A minibinder for a Pseudomonas DUF4440 domain-containing protein

The surface that the binder covers on its target, a DUF4440 domain-containing protein from Pseudomonas, consists of an exposed strand and a neighbouring helical face, with charged residues flanking a largely nonpolar centre. The binder is 71 residues long. All structures, and all judgements of whether binding rises, falls or holds, are computed rather than measured.

Target sequence: MAQNHLFDCGAVFVSKGIVHLCGSPAAAHEIFAPLLERHCCGDFGVAGEEIVETNLAVLAHEGEIRSTYLVSLAEDDQPILMMLTTVVGHHTTRFHLPGE

Starting binder sequence: MIKKVLKFINGKQSEFDYEFDDDATEEEIIEELRELVKEILEELKEEGLNADVTLWVDLGDDDILAIRERN

In silico complex, binder last:
């Protein structure tokens, strides 16, 4: 159900870097599904006000909507950054690492 | 071509093989997977189940394709 979604995330492409870092497709899916919901509902993670304003402007025009999340894969205290990037005009979203 | 498809229904993982045409484009594969996900959702909905369905397919590129739908 997309009842609270601000935009259609479309087809999702998950980088192999993400899957490798998570350890398996099942592990990646457990992280992916909740983050995708946050992204499409307007919770852009650790984005600052400028990124939030830019993302919201894209809903009216065109461009990329970018979210960045801190993710802890294990009990260690070393969270990592993972990103979701939606290209509104192309109906696609990438789940990827910084620099990918 | 035959691809392994991972299927997640409400977090429960399974897998199956699916045959795509050898000359299928990425767009055609996406559309076939969307149709398949909608069929799975419709069957679950007829059984009275709320469902969150994701299909994962590795097409051999840098990224893995994930198609998700929920009711």
């Amino acid at each position: 159900m997309a009842q609270n979604h601000l935009f259609d995330c479309g087809a999702v492409f998950v980088s192999k870097g993400i899957v490798h870092l998570c350890g398996s497709p099942a592990a990646a899916h457990e992280i992916f599904a909740p983050l995708l919901e946050r992204h499409c509902c307007g919770d852009f993670g650790v984005a600052g006000e400028e990124i939030v304003e830019t993302n919201l402007a894209v809903l009216a025009h065109e461009g990329e909507i970018r979210s960045t999340y801190l993710v802890s894969l294990a009990e260690d205290d070393q969270p990592i950054l993972m990103m979701l990037t939606t290209v509104v005009g192309h109906h696609t979203t990438r789940f990827h690492l910084p620099g990918e | 071509m035959i691809k392994k498809v991972l299927k997640f229904i409400n977090g429960k993982q399974s897998e199956f093989d699916y045959e795509f045409d050898d000359d299928a484009t990425e767009e055609e594969i996406i559309e076939e997977l969307r149709e398949l996900v909608k069929e799975i959702l419709e069957e679950l909905k007829e059984e009275g189940l709320n469902a969150d369905v994701t299909l994962w397919v590795d097409l051999g590129d840098d990224d893995i394709l994930a198609i998700r739908e929920r009711n």

In the starting design, which is the first lead, the binder's fourth strand pairs with the target's strand through backbone hydrogen bonds, from I64 to target V14 and from A66 to target V12. Binder L6, F8, T54 and W56 cover the helical face around target H29. Salt bridges join binder D58 to target K16, binder D63 to target R94, and binder R68 and R70 to target E37. Replacements are always in the binder, and each design is built on the current lead.

Probably, D58->W + D63->V leaves the binder holding the target far less tightly. Tryptophan at loop position 58 cannot pair with target K16 and finds no lasting partner. Valine in the fourth strand still touches target F13 but gives up V14, S15 and R94. Losing both carboxylates beside basic target residues is a plausible cause.

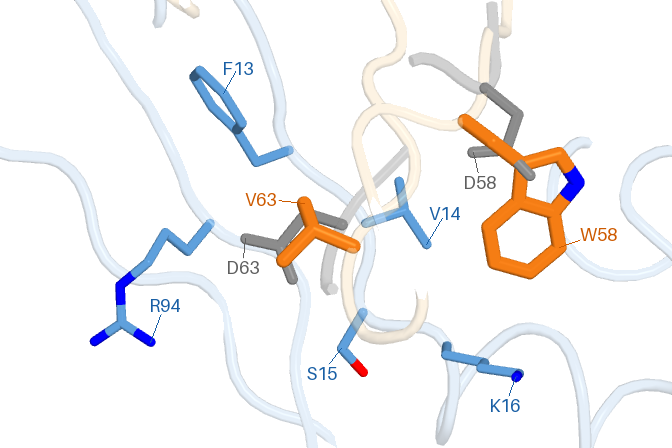
D63->V and D58->W near target F13, V14, S15, K16 and R94, with old side chains gray, new ones orange and target residues blue. Here and below, any dashes link polar atoms that lie close in one sampled model; only those that persist from model to model count as bonds in the text.

Following K4->G + K12->R + Y18->E, the binder is expected to bind much less tightly. None of these positions, in the first and second strands, steadily touches the target in the lead, yet the variant cannot be placed reliably. The contacts do not explain this, although a flexible glycine and a lost aromatic ring could destabilise the binder's sheet.

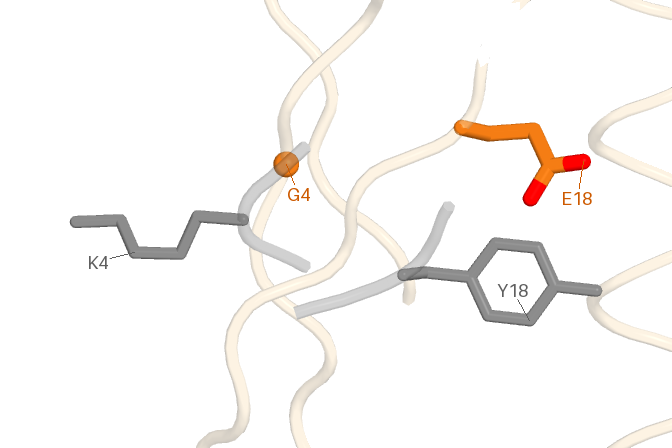
K4->G and Y18->E, with no target residue near enough to appear.

According to the prediction, the I30->M + D58->E variant binds far worse than the current lead. Methionine in the first helix meets target A11 as isoleucine does. Glutamate keeps the charge at position 58 but loses the salt bridge to target K16, and binder D63 stops packing along the target's strand, suggesting that reach matters as well as charge.

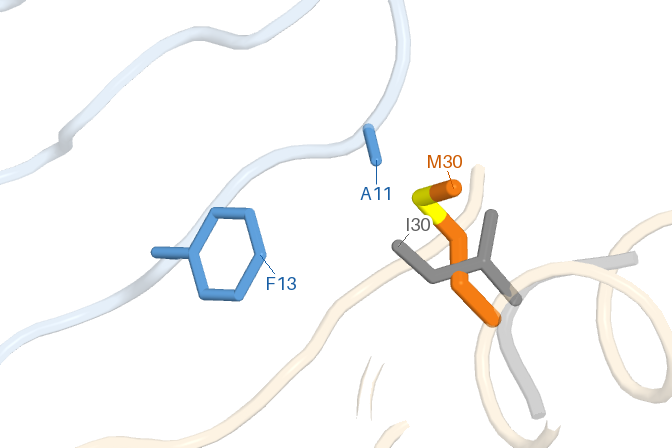
I30->M beside target A11 and F13.

R34->D + I64->L + L65->R may render the binder far less potent, as modelled. Position 34, in the first helix, loses its glancing contact with the target. L64 keeps the backbone bond to target V14 but leaves K16. R65 still lies against target F13, putting a charge on a nonpolar ring, while binder E26 and I30 lose their hold on the target's strand.

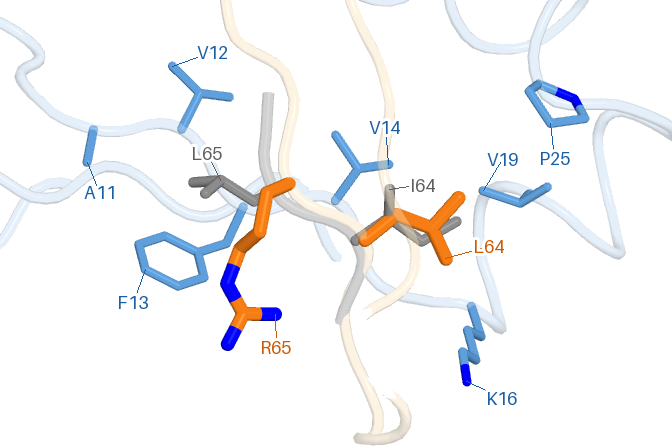
I64->L and L65->R near target F13, V14, K16, V19 and P25.

With F8->W + D58->Y + D63->N, the computed association seems to deteriorate sharply. W8, in the first strand, retains target H29 but not A26. Y58 rests on target P25 instead of pairing with K16, and N63 only grazes target V14 and S15. Neutral side chains again replace the aspartates, which may account for much of the loss.

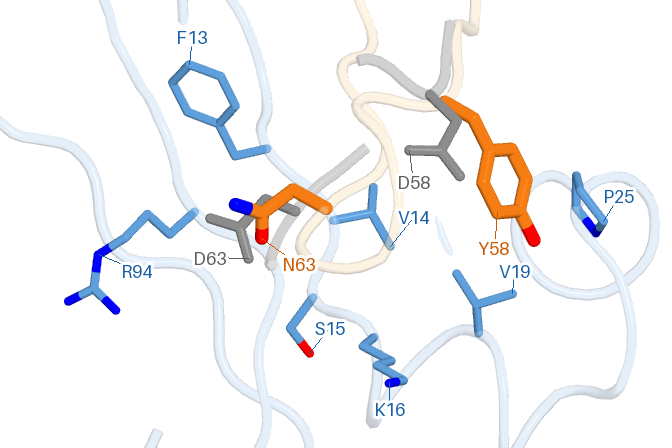
D63->N and D58->Y near target V14, S15, K16, P25 and R94.

The effect of I30->M + D63->M is to lower predicted affinity. M30 stays on target A11, and M63 lies along target F13, V14, S15 and R94 but cannot form a salt bridge. The preserved packing may be why the decline is moderate.

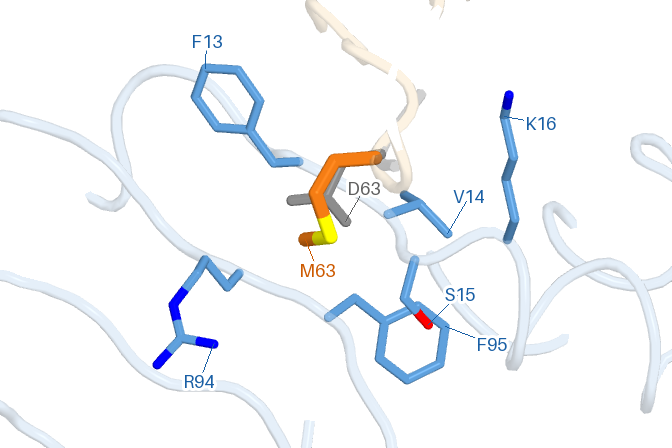
D63->M among target F13, V14, S15 and R94.

W56->H + D63->M + R68->W probably leaves binding far weaker, by the calculation. M63 packs as in the previous design. Histidine in the third strand keeps target H29 but loses V14 and A28, and W68, in the fourth, trades the salt bridge with target E37 for contact with L36. Both reduced nonpolar cover and lost charge pairing could contribute.

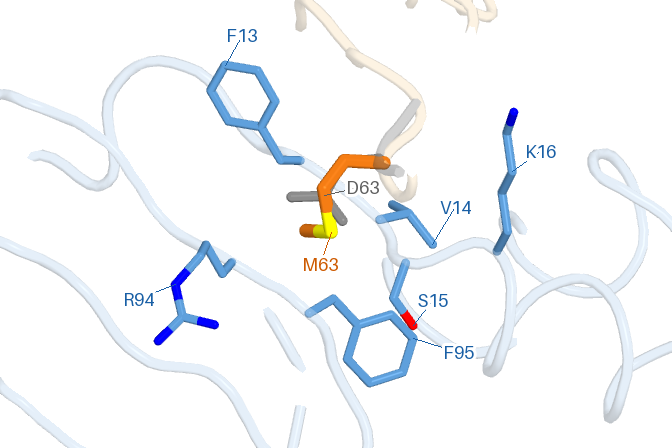
D63->M in this design, with target F13, V14, S15 and R94.

Following W56->M + D62->P, the binder is predicted to bind more tightly. M56 keeps target H29 and exchanges V14 and A28 for P25 and F32, and binder I64 also reaches target P25. P62 preserves the loop's backbone bond to target K16, although binder D63 loses its salt bridge. Flexible methionine may fit the helical face better, or proline may steady the loop. Both are carried forward in the new lead.

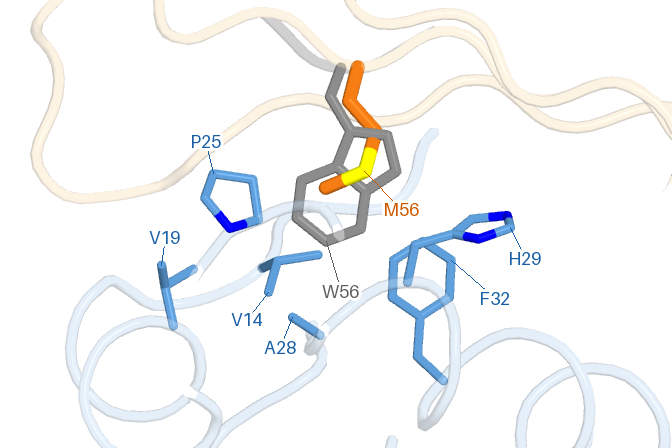
W56->M facing target V14, P25, A28, H29 and F32.

According to the prediction, the D58->W + A66->G variant binds far worse than the current lead. No dependable arrangement of the complex emerges, so new contacts cannot be read. The replacements remove the charged partner of target K16 and may loosen the strand where it pairs with target V12.

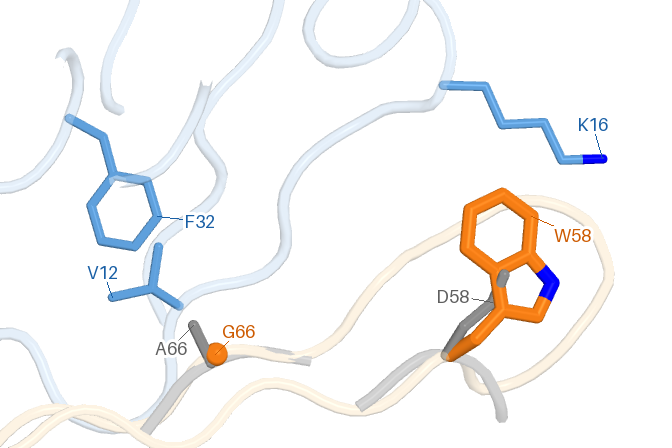
A66->G and D58->W with target V12, K16 and F32.

F8->G + D58->E may make the binder much less potent in the model. Glycine has no side chain to cover target A26 and H29. E58 again fails to pair with target K16, merely brushing P25, and binder D63 and I64 lose some of their packing nearby.

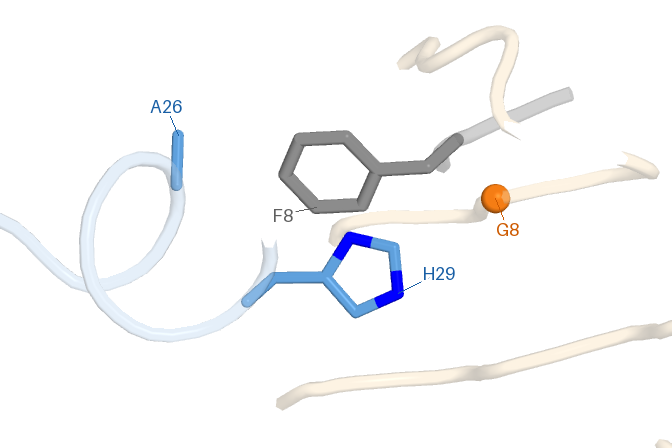
F8->G opposite target A26 and H29.

With R34->H + L65->S, the modelled association seems to deteriorate greatly. H34 makes no lasting contact, and S65 still touches target F13 but offers little nonpolar surface. Binder I30 moves from target A11 to F13 as binder E26 leaves that ring, hinting that the first helix sits differently.

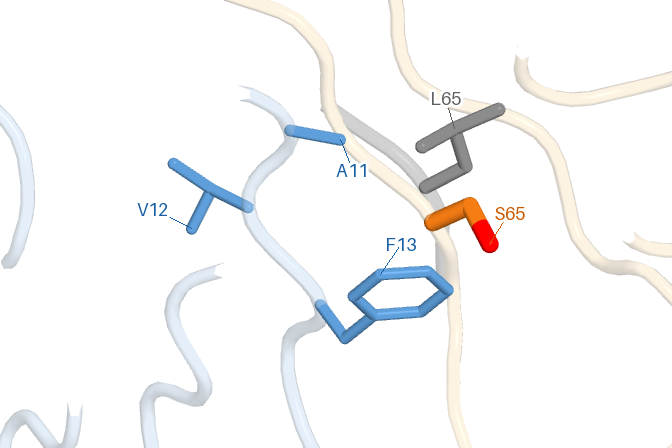
L65->S alongside target A11, V12 and F13.

What R34->I + L65->Y + R70->H does is lower predicted affinity steeply. I34 stays clear of the target, Y65 remains on target F13, and H70, at the end of the fourth strand, exchanges the salt bridge with target E37 for contact with M1. Binder D63 regains its bridge to target R94, apparently without making up the loss.

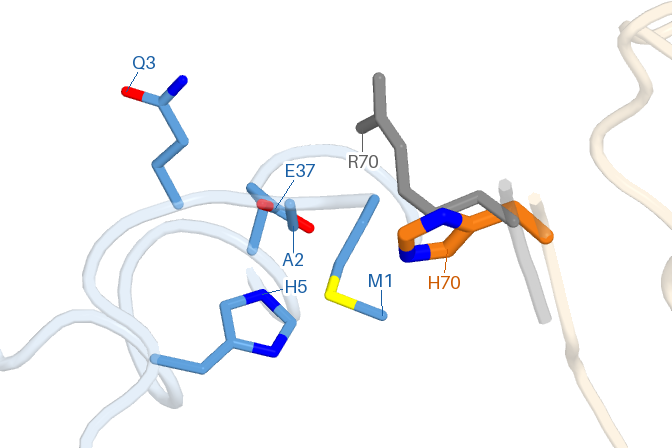
R70->H near target M1, Q3, H5 and E37.

Probably, L49->I + D61->G leaves the binder holding the target more tightly in the model. Loop position 49 has no persistent target contact before or after. G61 keeps the backbone hydrogen bond to target K16, and the salt bridge from binder D63 to target R94 returns. Glycine may ease the turn or relieve crowded negative charge, though its effect is not isolated. This design becomes the current lead.

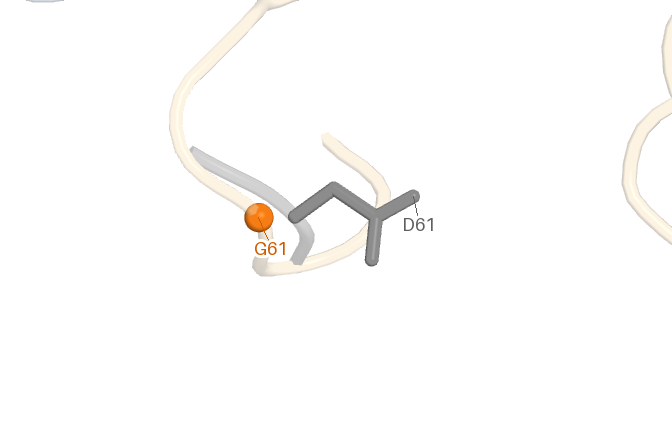
D61->G, with no target residue close enough to be drawn.

Following M56->W + G61->N + P62->D, the binder is expected to bind less tightly. Tryptophan returns to target V14 and A28 at the expense of P25 and F32. The loop keeps its backbone bonds to target K16, but binder D63 slips off target V14 and S15. This supports the earlier gains without separating position 56 from the loop.

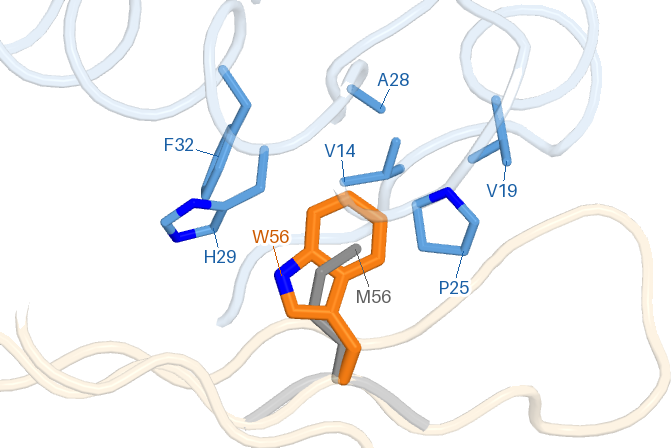
M56->W facing target V14, P25, A28, H29 and F32.

By the prediction, the D58->N + R68->I + R70->D variant binds worse than the current lead. N58 only skims target K16, and the salt bridges to target E37 disappear. I68 instead settles on target V12 and F32, and D70 hydrogen-bonds to the backbone of target M1, which may partly offset the lost charge pairs.

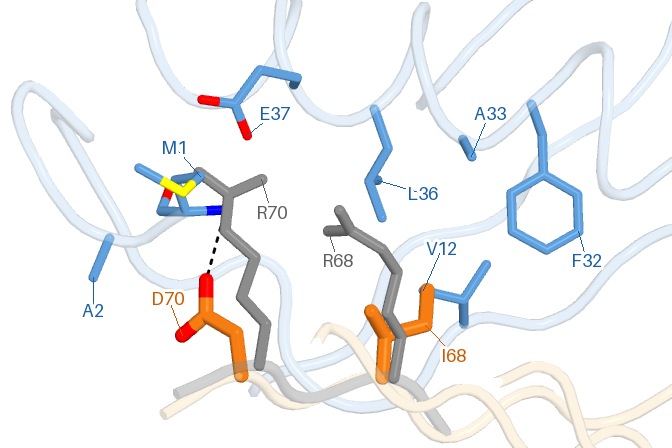
R68->I and R70->D near target M1, V12, F32 and E37.

Q13->V + E26->Q + D52->T may render the binder more potent, as computed. V13 and T52, in the second and third strands, make no sustained target contact, and Q26 rests on target F13 as glutamate does. Binder R68 trades its bridge with target E37 for a hydrogen bond to H29 and packing on A33, and binder A66 packs against target V12. The replaced residues' contacts explain little, but beta-branched side chains may stabilise the sheet. The design takes over as the current lead.

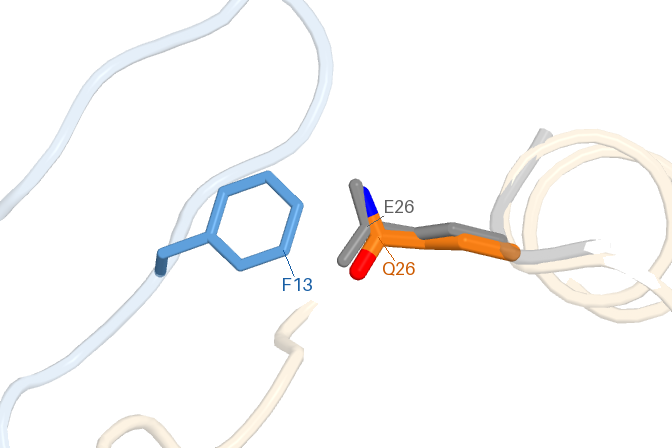
E26->Q beside target F13.

With F8->Y + I30->L, the predicted association seems to deteriorate severely. Y8 keeps target A26 and H29 and adds a hydrogen bond to the A26 backbone, L30 stays on target A11, and binder M56 loses target P25. Such small shifts hardly explain the size of the drop, though burying a hydroxyl may carry a cost.

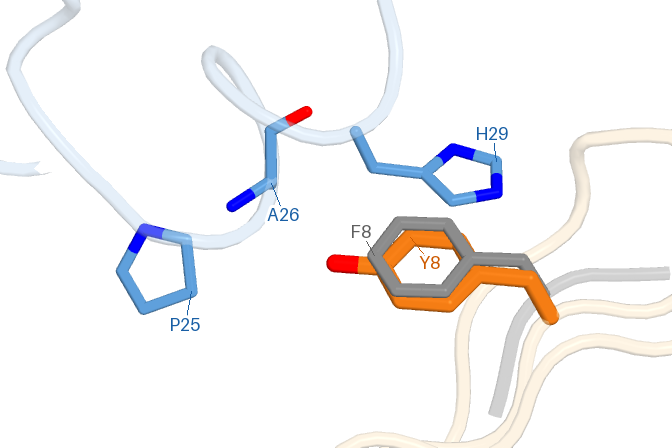
F8->Y against target P25, A26 and H29.

The best design overall combines W56->M + D62->P, L49->I + D61->G and Q13->V + E26->Q + D52->T, and is predicted to bind far better than the starting design.

Final binder sequence: MIKKVLKFINGKVSEFDYEFDDDATQEEIIEELRELVKEILEELKEEGINATVTLMVDLGGPDILAIRERN

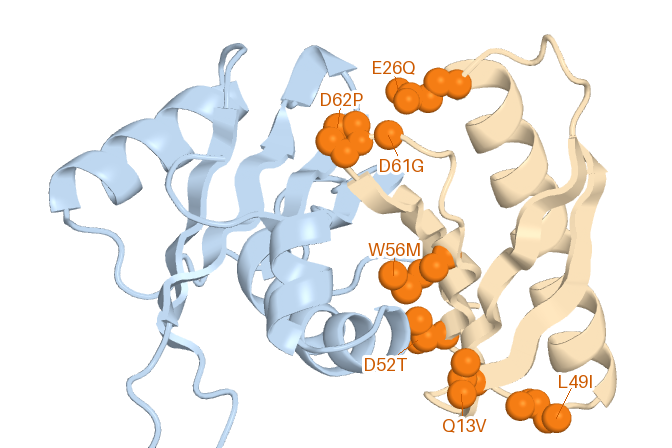
The final complex, with the target pale blue, the binder pale orange and side chains that differ from the start as orange spheres.

For this target, the predictions favor a binder strand that pairs with target V12 and V14 through A66 and I64, with leucine at 65 on target F13 and isoleucines at 30 and 67 on target A11. Over the helical face they favor binder L6, F8 and M56 as nonpolar cover, with T54 hydrogen-bonding to target H29. At the margins they favor a short acidic side chain, aspartate, at 58 for target K16, another at 63 near target R94, and arginines at 68 and 70, the latter pairing with target E37. The salt bridges of binder D63 and R68 appear negotiable, since each disappears in an improved design. Glycine and proline at 61 and 62, whose backbones hold target K16, accompany gains, as do beta-branched residues at 13 and 52.

The predictions disfavor every design that replaces binder D58, even with glutamate, as well as those that alter F8, I30, R34, D63 or L65 or put glycine into a strand. Because replacements always come in groups, each preference for a single position remains an inference.